# Side-chain replacements in a nanobody against ClpS

The target is the ATP-dependent Clp protease adapter protein ClpS.

Target sequence: MGVMSIALPDVDREVQQRESPEHPAVWQTVVWNDPVNLMSYVVHVFRSYFGFSTDRATALMMDVHERGHAVVAEGPREQMELHAQAMHDYGLWATVRRIPR

Starting nanobody, numbered sequentially along the chain: EVQLVESGGGLVQAGGSLRLFCAASGFTVSGASIAWLRQAPGKRREWVALIVSNGHTEYADSVKDRFTISRDNAKNTVSLQMNSLKPEDTAIYFCARNAKPGTLLWGQGTQVTVSS

All structures and effects described here are computed predictions, not experimental measurements.

## CDR1 and CDR3 around target W93

After S33->T and L104->H, the binder is predicted to hold the target far more loosely than the starting design, which is the first template. In the template, S33 in CDR1 makes a backbone hydrogen bond to target W93, while L104 in CDR3 rests against target H88, G91 and W93. The mutant has no reliable placement on the target. Polar histidine may suit this ring-lined site poorly, but the two replacements cannot be judged separately.

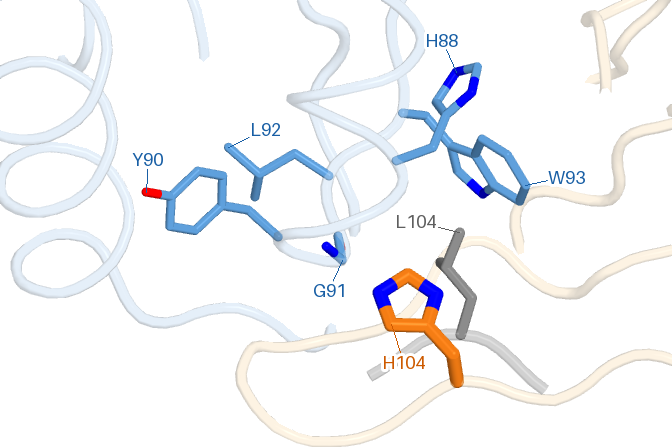
L104->H overlaid on the template's pose near target H88, G91 and W93, with the old side chain gray, the new one orange and target residues blue. Only one of the repeated predictions is pictured each time, with dashes for its possible hydrogen bonds; the text follows the consensus of the predictions, so the two can differ.

According to the prediction, G31->N in CDR1 with K100->S in CDR3 makes the binder better at holding the target. Before and after, position 31 only grazes target P35, and position 100 grazes target V36 and N37. Framework R44 even loses its hydrogen bond to target Q85, so the contacts do not explain the gain. This mutant becomes the template.

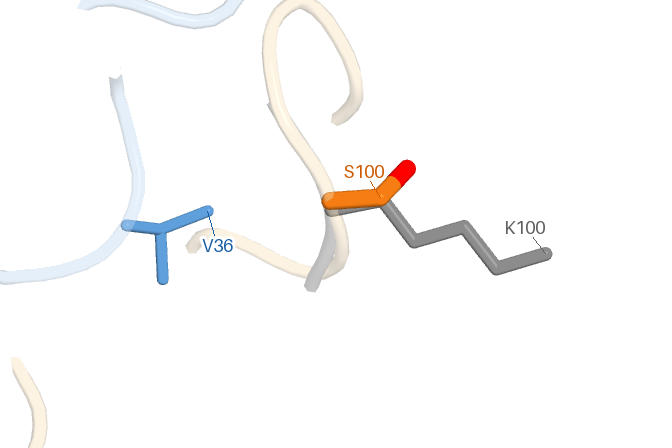
K100->S beside target V36.

The consequence of H56->R, N98->R and L104->F is a large predicted loss in complex formation. In the template, H56 in CDR2 lies against target W32. N98 in CDR3 fits against target D34 and V36 and hydrogen-bonds to target W93 and the backbone of G91. The mutant cannot be placed with confidence. Larger side chains at 98 and 104 may crowd the area around target W93, and the template is kept.

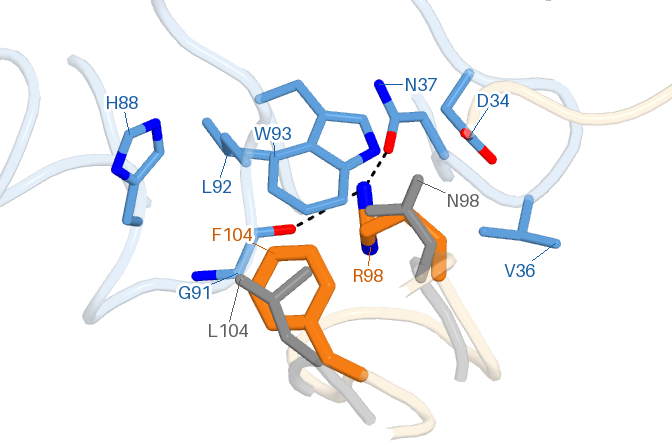
N98->R and L104->F with target D34, V36, H88, G91 and W93.

## The target loop from N33 to P35

The mutant combining S33->D with S53->G in CDR2 is expected to bind far less tightly than the template. Binder D33 loses the backbone hydrogen bond to target W93 and only brushes that residue and target N33, D34 and P35. Glycine gives up the slight contact of S53 with target P35. Like charges may contribute, since D33 sits near target D34 and framework E46 now approaches target E81. Neither replacement is retained.

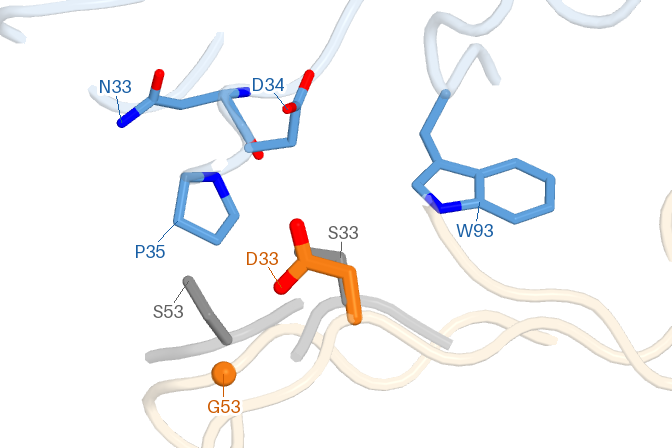
S33->D and S53->G near target N33, D34, P35 and W93.

In this model, S33->N appears to leave the binder far worse at binding the target. The serine's backbone hydrogen bond to target W93 gives way to a complex with no dependable arrangement. Asparagine is uncharged and only modestly larger, so position 33 seems sensitive in this template, which stays unchanged.

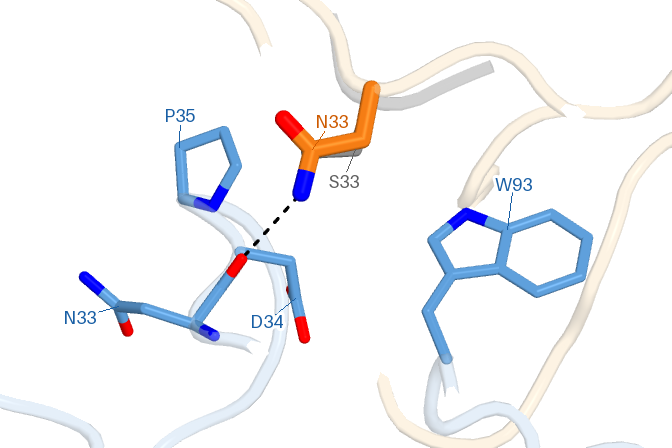
S33->N beside target N33, D34, P35 and W93.

After N31->D, I34->V and L104->A, the modelled binder holds on far more loosely than the template and finds no convincing pose. In the template, N31 only skims target P35 and I34 has no consistent target contact. Shortening L104 is therefore the likeliest cause, as alanine could hardly span target H88, G91 and W93, although its effect is not isolated. The mutant is dropped.

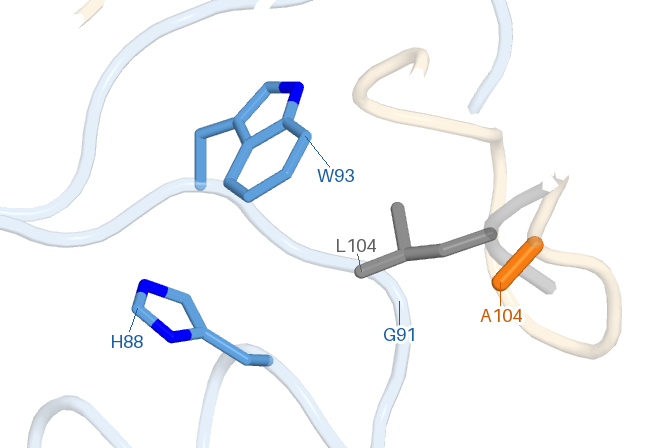
L104->A overlaid on the template's pose beside target H88, G91 and W93.

According to the prediction, S33->Y makes the binder much worse at holding the target. The ring lies against target N33, D34, P35 and W93, but the backbone hydrogen bond to W93 disappears. Binder R44 gains a salt bridge with target E78, while binder E46 nears the like-charged target E81. Binder W47 and E58 leave target H88 and T95, respectively. The added contact evidently fails to repay what is disturbed, so the template stands.

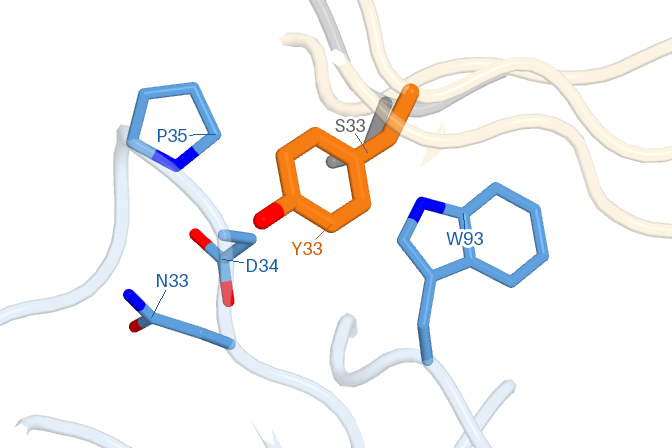
S33->Y with target N33, D34, P35 and W93.

For S53->Y, the computed consequence is a gain in complex formation. Where serine merely brushed target P35, tyrosine covers target N33, D34 and P35 and hydrogen-bonds to N33. The R44 salt bridge and the losses at W47 and E58 recur from the previous mutant, so they are unlikely to explain the different result. More probably, a ring reaching from CDR2 can cover this loop without displacing the bond at position 33. This mutant becomes the template.

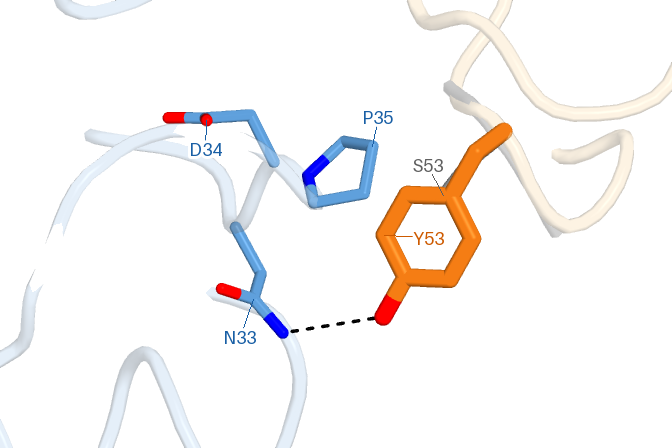
S53->Y with target N33, D34 and P35.

## The surroundings of target W93 and V36

Taken as a whole, the mutant with A35->K and P101->N is predicted to bind far less tightly than the template. Binder A35 in CDR1 normally touches target W93, and P101 in CDR3 touches target V36. Both nonpolar partners become polar, and no trustworthy pose results. A long, charged lysine may be especially hard to fit beside the tryptophan. The template is kept.

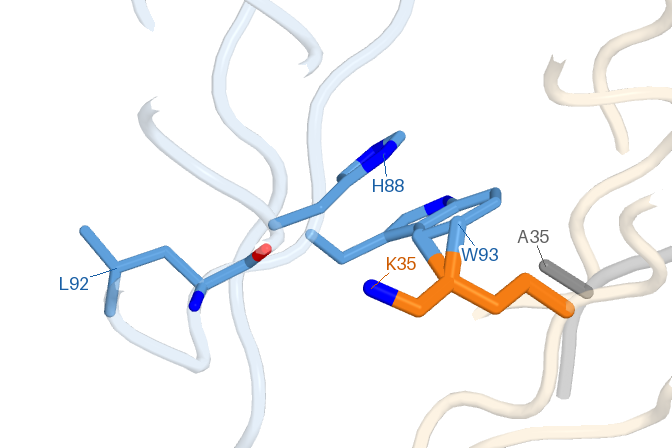
A35->K near target H88, L92 and W93.

In this model, A96->I, N98->M and L104->M appear to leave the binder far worse at binding, with no well-defined complex. All three original CDR3 residues contact target W93. Isoleucine adds bulk, methionine at 98 cannot reproduce asparagine's hydrogen bonds, and methionine at 104 is more flexible than leucine. Hydrophobicity alone seems insufficient here, and the mutant is set aside.

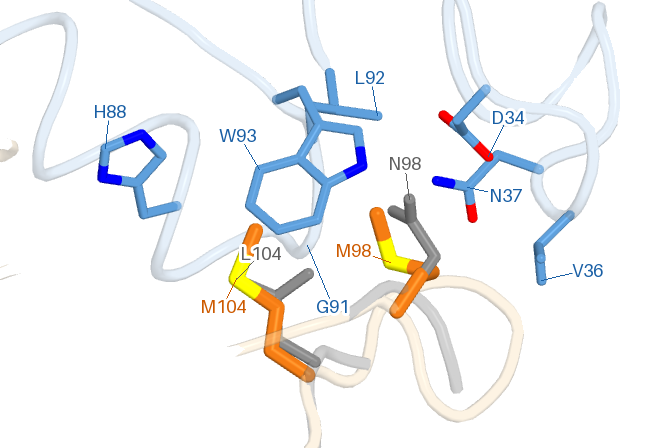
N98->M and L104->M with target D34, V36, H88, G91 and W93.

After A35->V, the binder is expected to hold the target far more loosely than the template. Valine still touches target W93, but binder S33 loses its backbone hydrogen bond to that residue and framework L37 loses contact with it. The R44 salt bridge to target E78 also breaks, although binder W47 regains target H88. The branched side chain probably keeps its neighbors from seating against the tryptophan. Alanine stays.

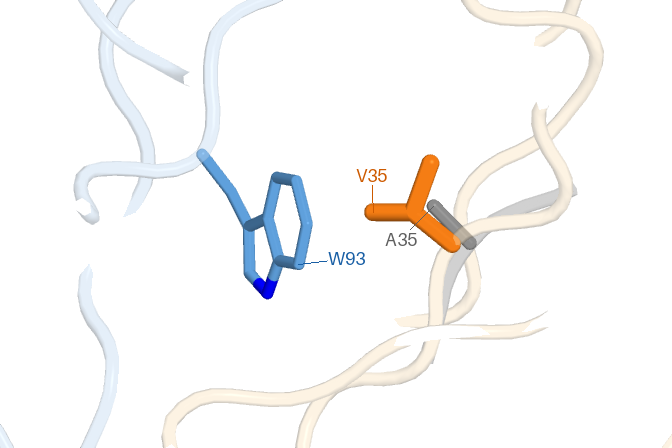
A35->V beside target W93.

## CDR1 and its neighboring loops

According to the prediction, A32->S, S33->N and I34->R together make the binder better at holding the target. Binder N33 trades the serine's bond to target W93 for a hydrogen bond to the backbone of target N33, and nestles against target D34 and W93. S32 now grazes target P35, while R34, like the isoleucine before it, only brushes target W93. Binder N31 settles against target P35, and N98 adds a hydrogen bond to target D34 and closer contact with W93. Binder L37, V52 and D61 lose their packing against target W93, W32 and W27, respectively.

This mutant becomes the template. S33->N alone was strongly unfavorable in an earlier template, so its effect apparently depends on context, whether the new neighbors at 32 and 34 or the Y53 acquired since.

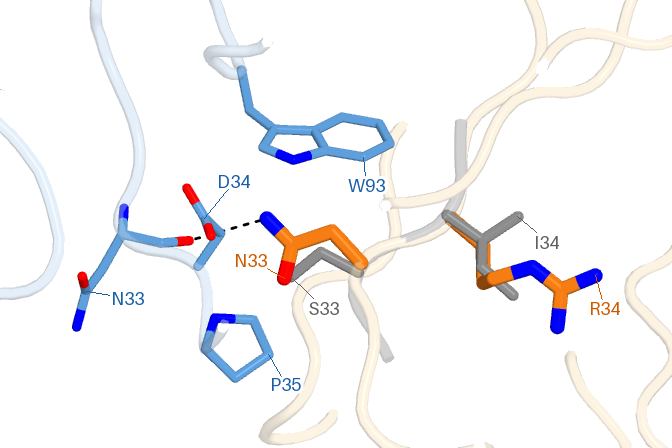
S33->N and I34->R near target N33, D34, P35 and W93.

Combining N31->G, N33->P and N98->G brings a large predicted loss in complex formation. G31 barely reaches target P35. P33 still lies against target D34 and W93 but makes no bond to the backbone of target N33, and G98 forfeits the hydrogen bonds to target D34 and W93. The binder shifts, Y53 lets go of target N33, and the R44 salt bridge is lost. The three amides probably help position the loops collectively, and all are kept.

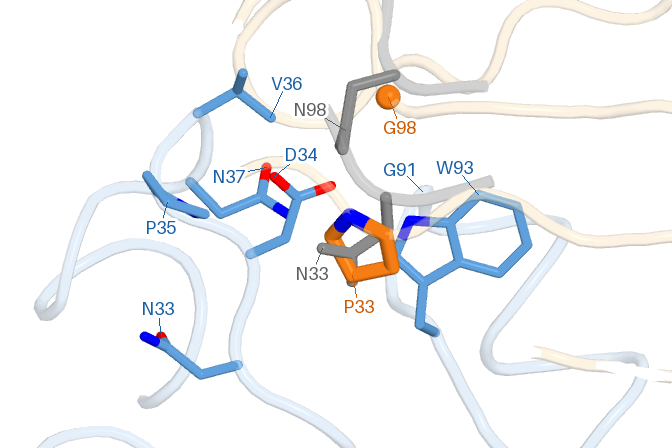
N98->G and N33->P with target N33, D34, P35, V36 and W93.

The mutant with L50->Y and Y53->V, both in CDR2, is expected to bind far less tightly than the template. Y50 meets the same target residues as leucine did: W32, W93 and T95. V53, however, has no lasting contact, and seems too short to cover the target loop as tyrosine did. Binder N31 and A96 lose their packing against target P35 and W93, and N98 loses its bond to target D34. Extra bulk at 50 may share the blame. The template is unchanged.

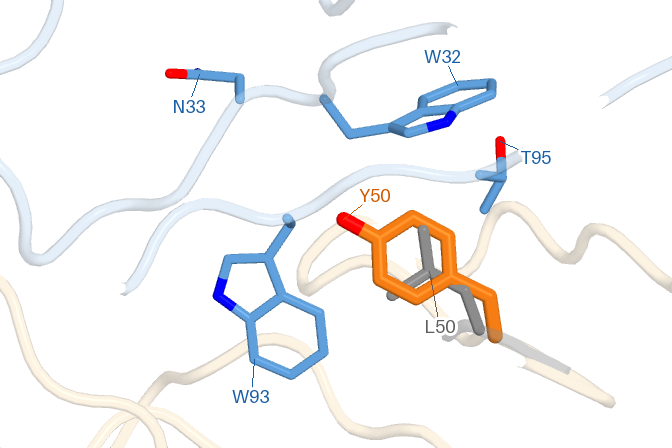
L50->Y with target W32, N33, W93 and T95.

In this model, V52->K, Y53->M and G102->L appear to leave the binder far worse at binding, and its position becomes uncertain. V52 in CDR2 only skimmed target W32 and N33, but replacing Y53 removes a ring and a hydrogen-bonding hydroxyl. G102 in CDR3 makes a backbone hydrogen bond to target N37, an approach that a leucine side chain could obstruct. None of the three is carried forward.

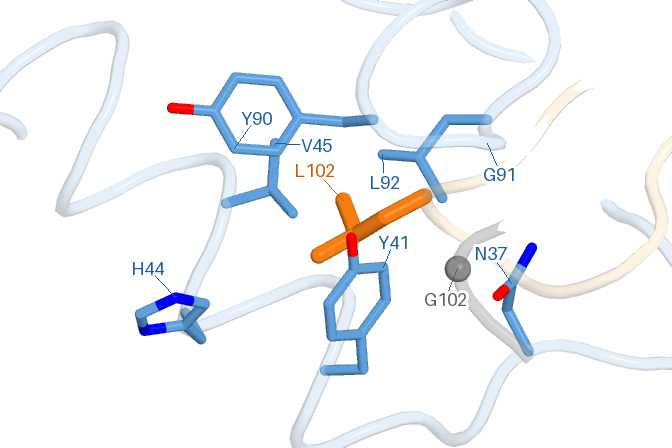
G102->L overlaid on the template's pose near target N37, Y41, Y90 and G91.

After R97->S in CDR3, the binder is predicted to hold the target more loosely than the template. Either residue only grazes target W93, yet neighboring N98 loses its packing against target D34 and its hydrogen bond to W93. Arginine may therefore act indirectly, by supporting the loop's shape, and it is retained.

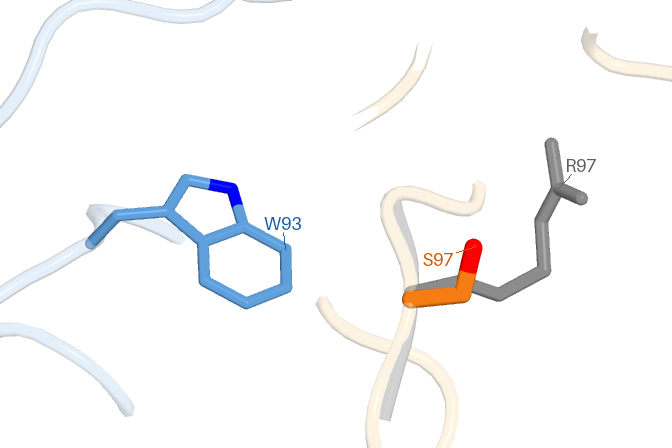
R97->S near target W93.

## The interface as a whole

The best design carries G31->N, A32->S, S33->N, I34->R, S53->Y and K100->S. It is predicted to bind far better than the starting design, with a confidently modelled interface.

Final sequence: EVQLVESGGGLVQAGGSLRLFCAASGFTVSNSNRAWLRQAPGKRREWVALIVYNGHTEYADSVKDRFTISRDNAKNTVSLQMNSLKPEDTAIYFCARNASPGTLLWGQGTQVTVSS

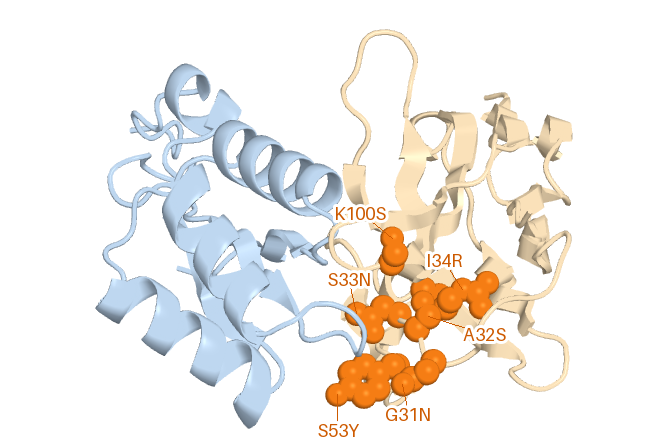
The final complex, with the target pale blue, the binder pale orange and side chains that differ from the start as orange spheres.

The predictions favor a close fit around target W93, with small binder residues at 35 and 96, leucines at 50 and 104, and a hydrogen-bonding asparagine at 98. Only the preference for alanine over valine at 35 is isolated among these. Along the target loop from N33 to N37, they favor tyrosine at binder position 53, asparagines at 31 and 33 within the final CDR1, and the original P101 and G102, with R97 as likely support. At the edges, binder H56 and E58 meet target W32, while framework R44 and E46 pair with target E78 and R77.

The predictions discourage added bulk beside target W93, removal of the N98 amide or Y53 ring, and changes at binder position 33 made without regard to its surroundings.